# Reading a nanobody interface through its replacements

## The starting design and how it sits

The target is a LuxR C-terminal-related transcriptional regulator from Epilithonimonas, a family whose C-terminal domains typically bind DNA. The binder is a nanobody of 123 residues, numbered here sequentially along the chain.

Target sequence: MMNFIALWDKFMLVEQKSSICNIKQLKRYPYFYNQLVSSYPELTTGQLQFCAMLRLNFTTKEIANYTNISVRSVETRKNRLRKLMNIPSDVDLNKWMMDF

Starting design: QVQLQESGGGLVQAGGSLRLSCAASGQIDSIKTMGWFRQAPGKEREFVALILRRRGSTYYADSVQGRFTISRDNAETTVYLQMNSLKPEDTAVYYCAASSYPPSFTTPLYDYWGQGTQVTVSS

Every structure and every effect described below is computed by a prediction model and has no experimental confirmation.

The nanobody reaches the target with all three CDR loops. In CDR1, K32 hydrogen-bonds to target Y31. In CDR2, R55, S57 and Y59 gather around target D99, with L52 against the same residue, while framework D62 meets target P88 and S89. CDR3 supplies most of the nonpolar surface: P102 lies on target Q35 and F100, P103 on W96 and D99, and L109 on S39. F105 sits among target N86, I87, P88 and W96, beside T106, which touches N86.

This design is the first incumbent. Each candidate carries one or more replacements and is compared with the incumbent of the moment; a candidate that is predicted to do better takes its place.

## P102L

The first candidate changes CDR3 residue P102, which rests on target Q35 and F100, to leucine. The replacement is predicted to be strongly deleterious, and the incumbent stays. The model finds no placement it trusts, so L102 has no contacts to read. Leucine is nonpolar too, so the lost contacts alone do not explain the size of the drop.

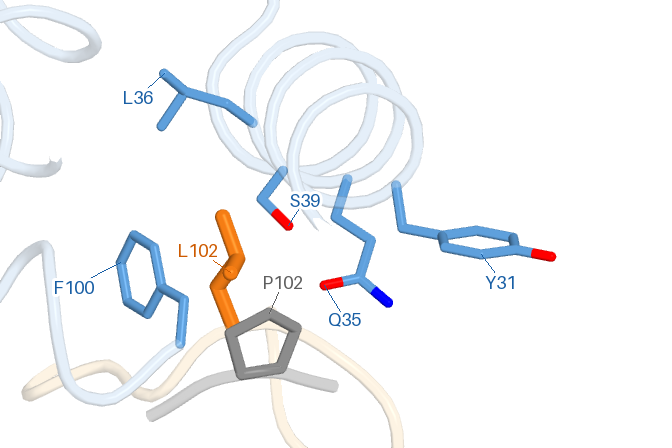
P102L, with the old side chain in gray, the new one in orange and target residues Y31, Q35, L36, S39 and F100 in blue. The close-ups each come from a single predicted structure, whose polar contacts are dashed; the text counts only contacts that most of the models share.

## R55M

R55, in CDR2, forms a salt bridge with target D99 and hydrogen-bonds to the backbone of M98 and D99, although it also lies near the like-charged target R28. Methionine at this position is predicted to impair binding severely, so R55 remains. The pose is too uncertain to show what M55 would touch. A likely reason is that uncharged methionine cannot pair with the acidic D99.

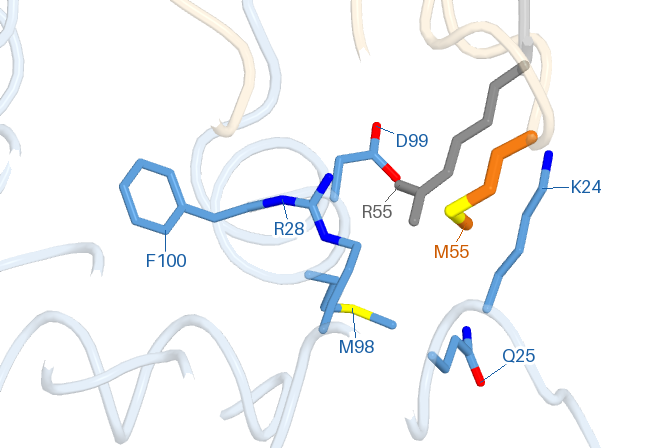
R55M beside target residues K24, Q25, R28, M98, D99 and F100.

## F105E

F105 of CDR3 lies against target N86, I87, P88 and W96. Here glutamate replaces it. The modelled interaction becomes much weaker, and the candidate is dropped. No reliable position emerges for E105. A negative charge probably suits this largely nonpolar patch poorly.

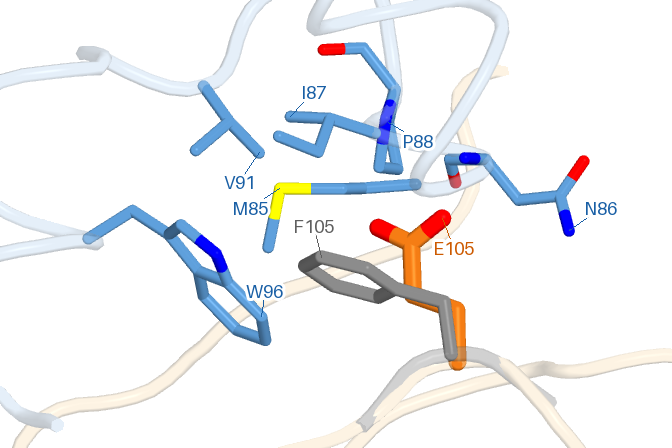
F105E laid onto the earlier design's pose, near target residues M85, N86, I87, P88, V91 and W96.

## L50Y

L50 is at the edge of the interface, with only a marginal contact to target W96. Tyrosine is larger and carries a hydroxyl group. Even at this quiet position, the replacement is predicted to be highly deleterious, and L50 is kept. The model offers no dependable pose for Y50. The added bulk may be hard to fit, but the contacts do not settle the matter.

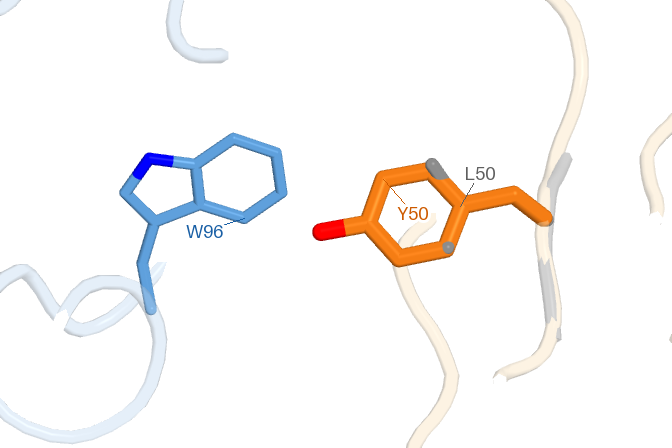
L50Y laid onto the earlier design's pose, with target residue W96.

## S57Y + P103M + F105S

This candidate changes three contact residues together. S57 hydrogen-bonds to target D99, P103 touches W96 and D99, and F105 covers N86, I87, P88 and W96. The trio is predicted to impair binding greatly, leaving the incumbent in place. None of the new side chains can be placed with confidence. Losing the aromatic ring at 105 may contribute, but the three effects cannot be separated here.

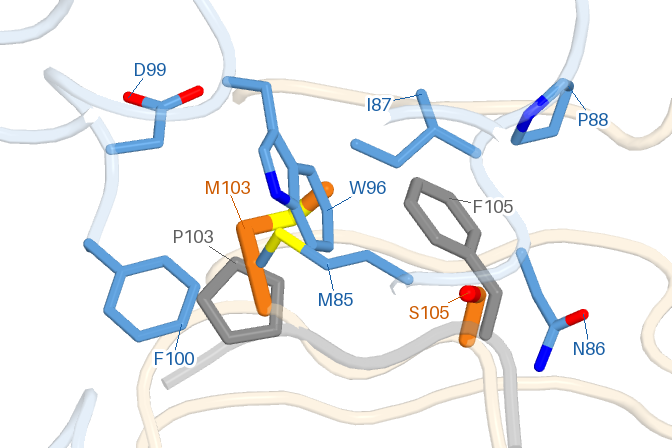
F105S and P103M laid onto the earlier design's pose, with target residues M85, N86, I87, P88, W96, D99 and F100.

## L52P + F105W + T106E

Before the change, L52 lies on target D99, F105 on N86, I87, P88 and W96, and T106 on N86. Proline, tryptophan and glutamate take their places. A much weaker modelled interaction results, and none of the three is carried forward. The prediction is again too unsure to assign contacts. Tryptophan keeps an aromatic side chain at 105, so loss of aromaticity is not the explanation, and the responsible replacement remains unknown.

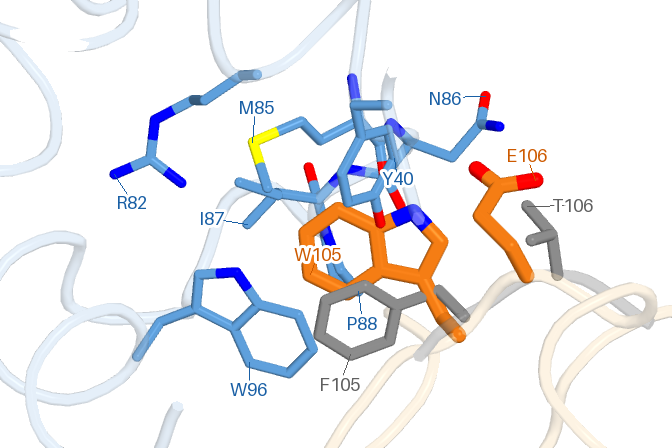
F105W and T106E laid onto the earlier design's pose, with target residues Y40, R82, M85, N86, I87, P88 and W96.

## K32Q

K32 in CDR1 hydrogen-bonds to target Y31. Glutamine is still polar but has no charge. The replacement is predicted to be strongly deleterious, so lysine stays. Q32 has no trustworthy placement. Since glutamine can also hydrogen-bond, the missing positive charge is a plausible cause.

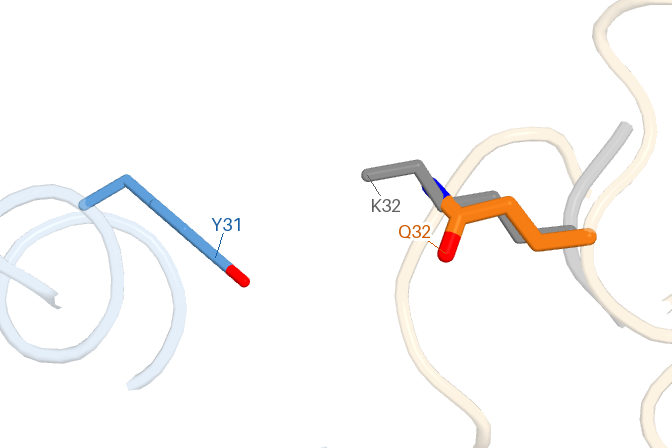
K32Q, shown with target residue Y31.

## K32R + R55K + T106R

K32 hydrogen-bonds to target Y31. R55 has its salt bridge with D99 and hydrogen bonds to the backbone of M98 and D99, and T106 touches N86. This candidate exchanges one basic residue for another at 32 and 55, and adds a new one at 106.

The combination is predicted to be beneficial and becomes the incumbent, with all three replacements carried forward. R32 keeps Y31 and adds hydrogen bonds to the backbone of target D99 and F100. K55 retains the salt bridge with D99. R106 contacts Y40, forms a salt bridge with E42 and hydrogen-bonds to the backbone of L84. The new charge pairing with E42 probably helps, though this candidate alone cannot divide the gain.

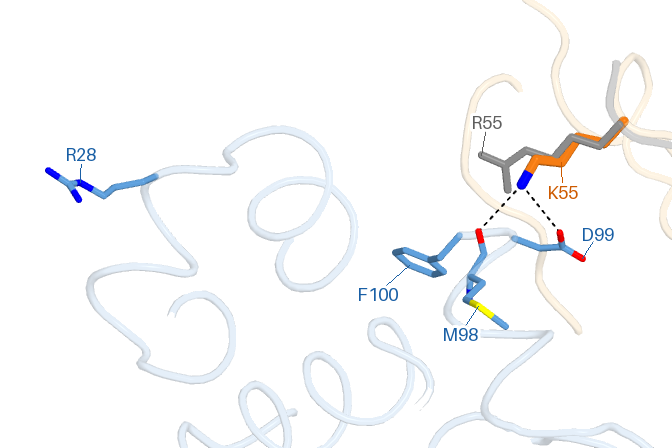
R55K, shown with target residues R28, M98, D99 and F100.

## P108S

P108, in CDR3, has no steady contact with the target. Serine is small and polar. The replacement is predicted to improve binding, and P108S joins the incumbent. S108 makes no steady contact either; the differences appear nearby. The backbone of P103 now hydrogen-bonds to target W96, and R106 both touches and hydrogen-bonds to N86. Serine is less rigid than proline, which may let the loop settle differently.

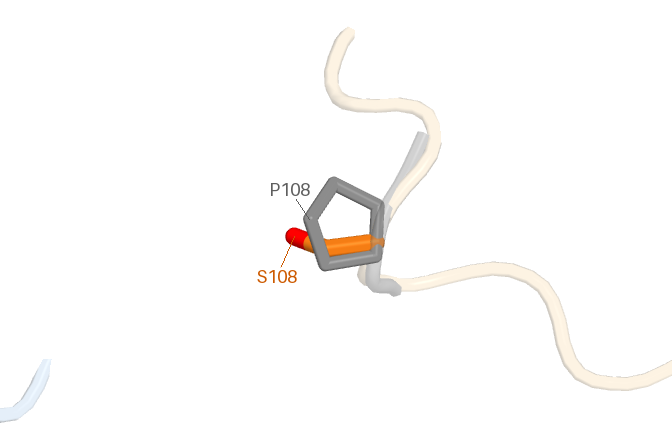
P108S, a site with no target residue close enough to be drawn.

## F105G

In the new incumbent, F105 touches target V91 as well as N86, I87, P88 and W96. Glycine removes the side chain altogether. The candidate is predicted to be far weaker, and F105 stays. No confident arrangement is found for the variant. The likely cost is the loss of a large nonpolar surface.

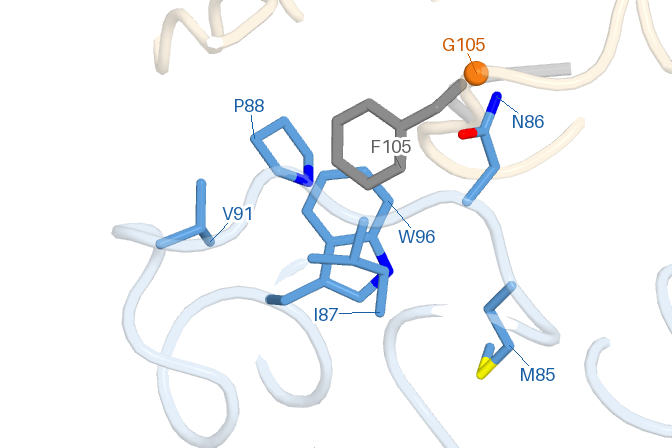
F105G, with target residues M85, N86, I87, P88, V91 and W96.

## R106Y

R106 touches target Y40 and N86, forms a salt bridge with E42, and hydrogen-bonds to N86 and to the backbone of L84. Tyrosine is predicted to be deleterious here, so arginine is retained. Y106 still meets Y40 and N86, gains M85 and keeps the hydrogen bond to L84's backbone. It loses the salt bridge and the hydrogen bond to N86, while the backbone hydrogen bond from P103 to W96 also disappears. The missing charge pair with E42 is the simplest explanation.

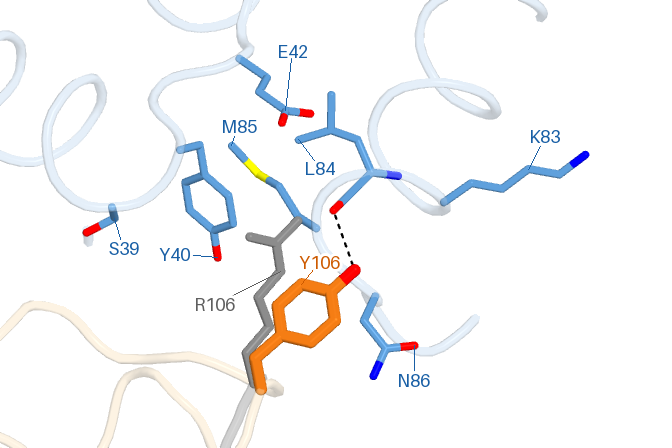
R106Y among target residues S39, Y40, E42, K83, L84, M85 and N86.

## S100Y + Y101R + P103L

S100 has no steady target contact and Y101 only grazes Q35. P103 touches W96 and D99 and hydrogen-bonds to W96 through its backbone. Replacing all three is predicted to impair binding severely, and the incumbent is unchanged.

Y100 still finds no steady partner, whereas R101 hydrogen-bonds to target S38 and touches S39. L103 meets W96 and F100 but loses D99 and the backbone hydrogen bond. Elsewhere, Y59 gains contact with D99, R32 loses its hydrogen bond to D99's backbone, and D62 loses contact with S89. Those losses may outweigh the gains, but this candidate does not say which replacement is to blame.

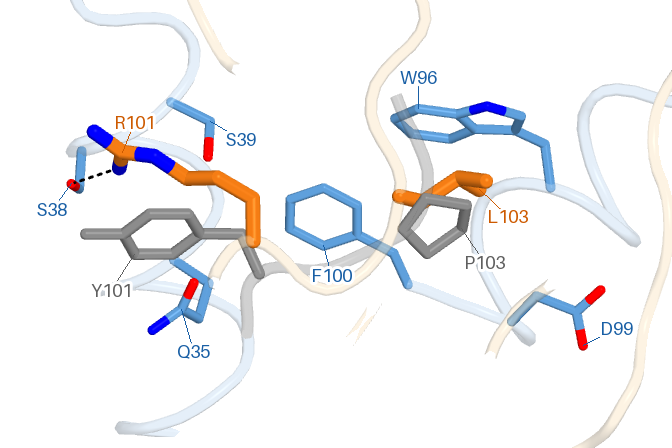
P103L and Y101R, with target residues Q35, S38, S39, W96, D99 and F100.

## R32I + Y59N + F105Y

R32 hydrogen-bonds to target Y31 and to the backbone of D99. Y59 touches V91 and W96 and hydrogen-bonds to D99, while F105 covers N86, I87, P88, V91 and W96. The three replacements together make the modelled interaction much weaker, and none is kept. Their contacts cannot be read from so uncertain a pose. Isoleucine cannot supply arginine's charge or hydrogen bonds, which may matter, but the effects remain entangled.

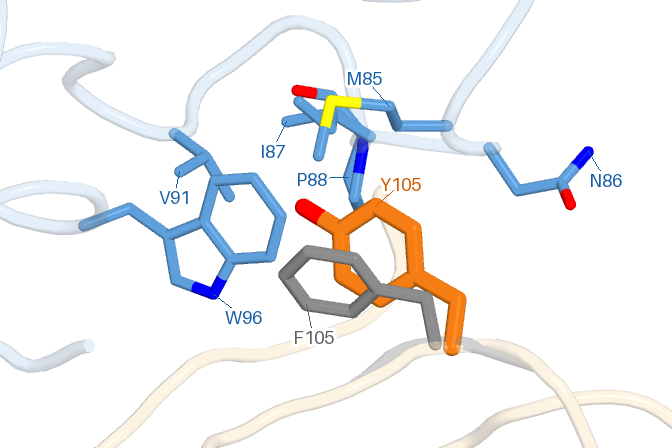
F105Y laid onto the earlier design's pose, with target residues M85, N86, I87, P88, V91 and W96.

## L109I

L109, late in CDR3, touches target S39 and Y40. Isoleucine is equally nonpolar but differently branched. The swap is predicted to be deleterious, and leucine remains. I109 keeps S39 but loses Y40. P103 gains F100, yet its backbone hydrogen bond to W96 is lost, as are R106's contact and hydrogen bond with N86. The altered side-chain shape may fit less well.

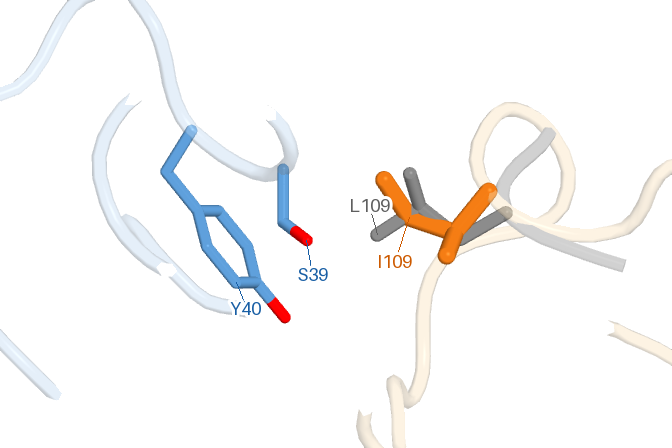
L109I, shown with target residues S39 and Y40.

## R106P

R106 is tested again, this time as proline, against the same network: contacts with target Y40 and N86, the salt bridge with E42, and hydrogen bonds to N86 and L84's backbone. Proline is predicted to be highly deleterious, and R106 stays. P106 touches only N86. It has neither the charge for E42 nor a polar side chain for the hydrogen bonds, which probably explains the loss.

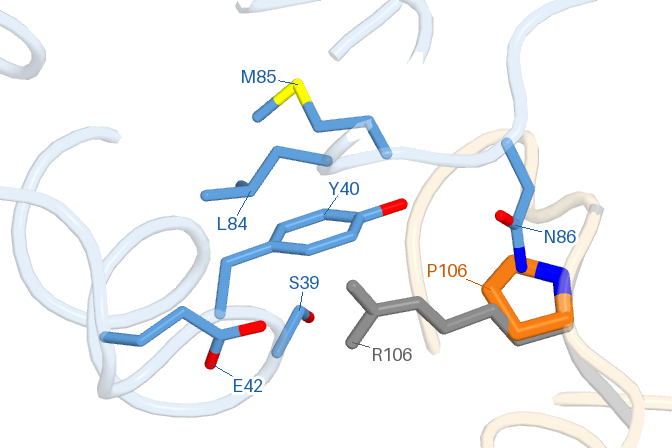
R106P among target residues S39, Y40, E42, L84, M85 and N86.

## R32H

R32 hydrogen-bonds to target Y31 and to D99's backbone. Histidine is shorter and less strongly basic. It is predicted to weaken binding, so the incumbent keeps arginine. H32 has no steady contact, and P103's backbone hydrogen bond to W96 is lost as well. The shorter side chain may simply fall short of these partners.

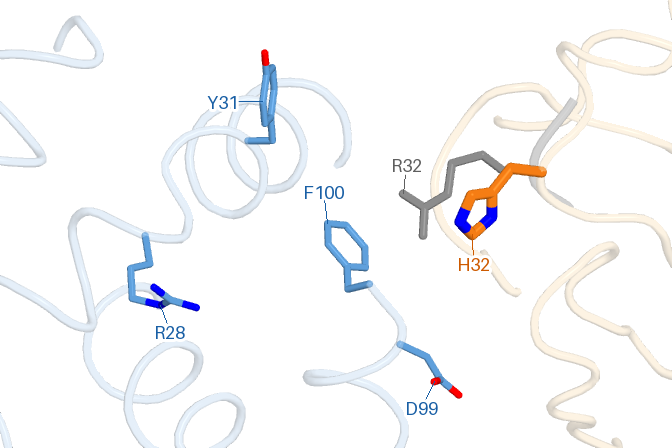
R32H near target residues R28, Y31, D99 and F100.

## Y101R

Y101 only grazes target Q35. Arginine, already seen within a group of three, is now tested alone. It is predicted to be beneficial, and Y101R is carried forward. R101 makes light contact with Q35, S38 and S39, too little to account clearly for the gain, although a polar side chain does suit these polar neighbors. Because both candidates start from the same incumbent, the earlier trio's loss must come from S100Y, P103L or the combination.

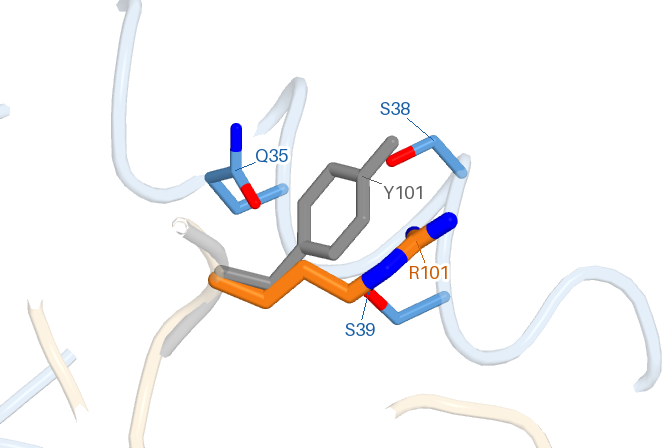
Y101R, with target residues Q35, S38 and S39.

## L52Y

L52 lies on target D99. Tyrosine is larger and more polar. The replacement is predicted to impair binding, and leucine stays. Y52 still touches D99, and K55 gains a hydrogen bond to M98's backbone. However, R32 loses its hydrogen bond to D99's backbone, K55 its packing against D99, and P103 its contact with W96. The extra bulk may disturb these neighbors.

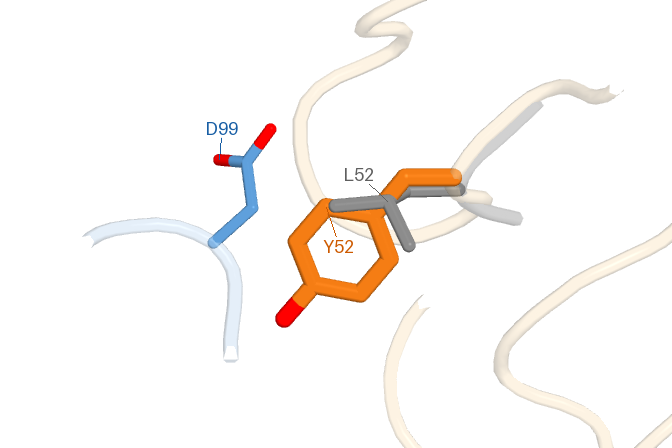
L52Y, shown with target residue D99.

## F105S

F105 touches target N86, I87, P88, V91 and W96. Serine, tested alone, is small and polar. The candidate is predicted to be deleterious, and F105 is retained. S105 manages only a hydrogen bond to N86's backbone. R32 gains one to F100's backbone and P102 reaches Y31, but F47 and D62 lose P88, and P103 loses its backbone hydrogen bond to W96. Serine probably cannot replace the ring's nonpolar contact.

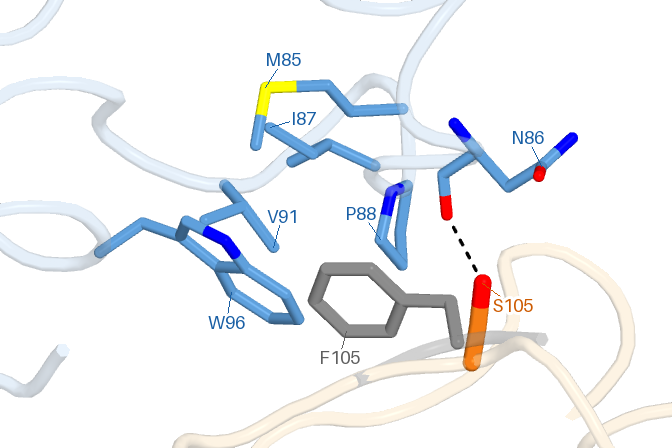
F105S, with target residues M85, N86, I87, P88, V91 and W96.

## The final design

The last incumbent is the overall best. It carries K32R, R55K, T106R, P108S and Y101R, and is predicted to be far better than the starting design.

Final design: QVQLQESGGGLVQAGGSLRLSCAASGQIDSIRTMGWFRQAPGKEREFVALILRRKGSTYYADSVQGRFTISRDNAETTVYLQMNSLKPEDTAVYYCAASSRPPSFRTSLYDYWGQGTQVTVSS

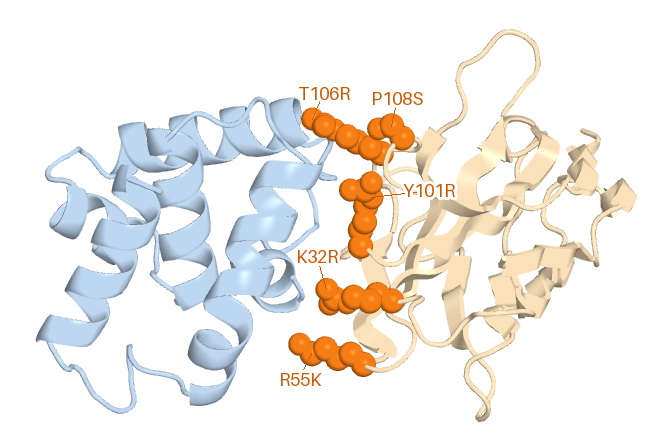
The whole final complex, with the target in pale blue, the binder in pale orange and the side chains that differ from the start as orange spheres.

## What this target wants from a binder

The predictions favor a large aromatic, nonpolar side chain at binder position 105, facing target N86, I87, P88, V91 and W96. Glutamate, glycine and serine each lose when tested alone. Tryptophan and tyrosine appear only in losing groups, so phenylalanine is the safest choice, but those two are not individually ruled out.

Positive charge is the second theme. Arginine at 106 can pair with target E42 and reach N86 and L84; tyrosine and proline there are both predicted to be worse. At 32, a long basic side chain serves Y31 and the backbone of D99, while glutamine and histidine fall behind. At 55, a basic residue pairs with D99 and methionine fails. Whether lysine beats arginine at 55 is unresolved, because that swap was never tested alone.

Around these anchors, the predictions favor keeping leucine at 50, 52 and 109, and proline at 102. P103 looks worth keeping for its contacts with W96 and D99, though its replacements were tried only in groups. Positions with little direct contact still matter: arginine at 101 and serine at 108 are each predicted to help, for reasons the contacts only partly show.

What to avoid is a charged, small or missing side chain at 105, the loss of positive charge at 32, 55 or 106, and the assumption that a new contact must be a gain. Several weaker candidates form new contacts while losing others elsewhere.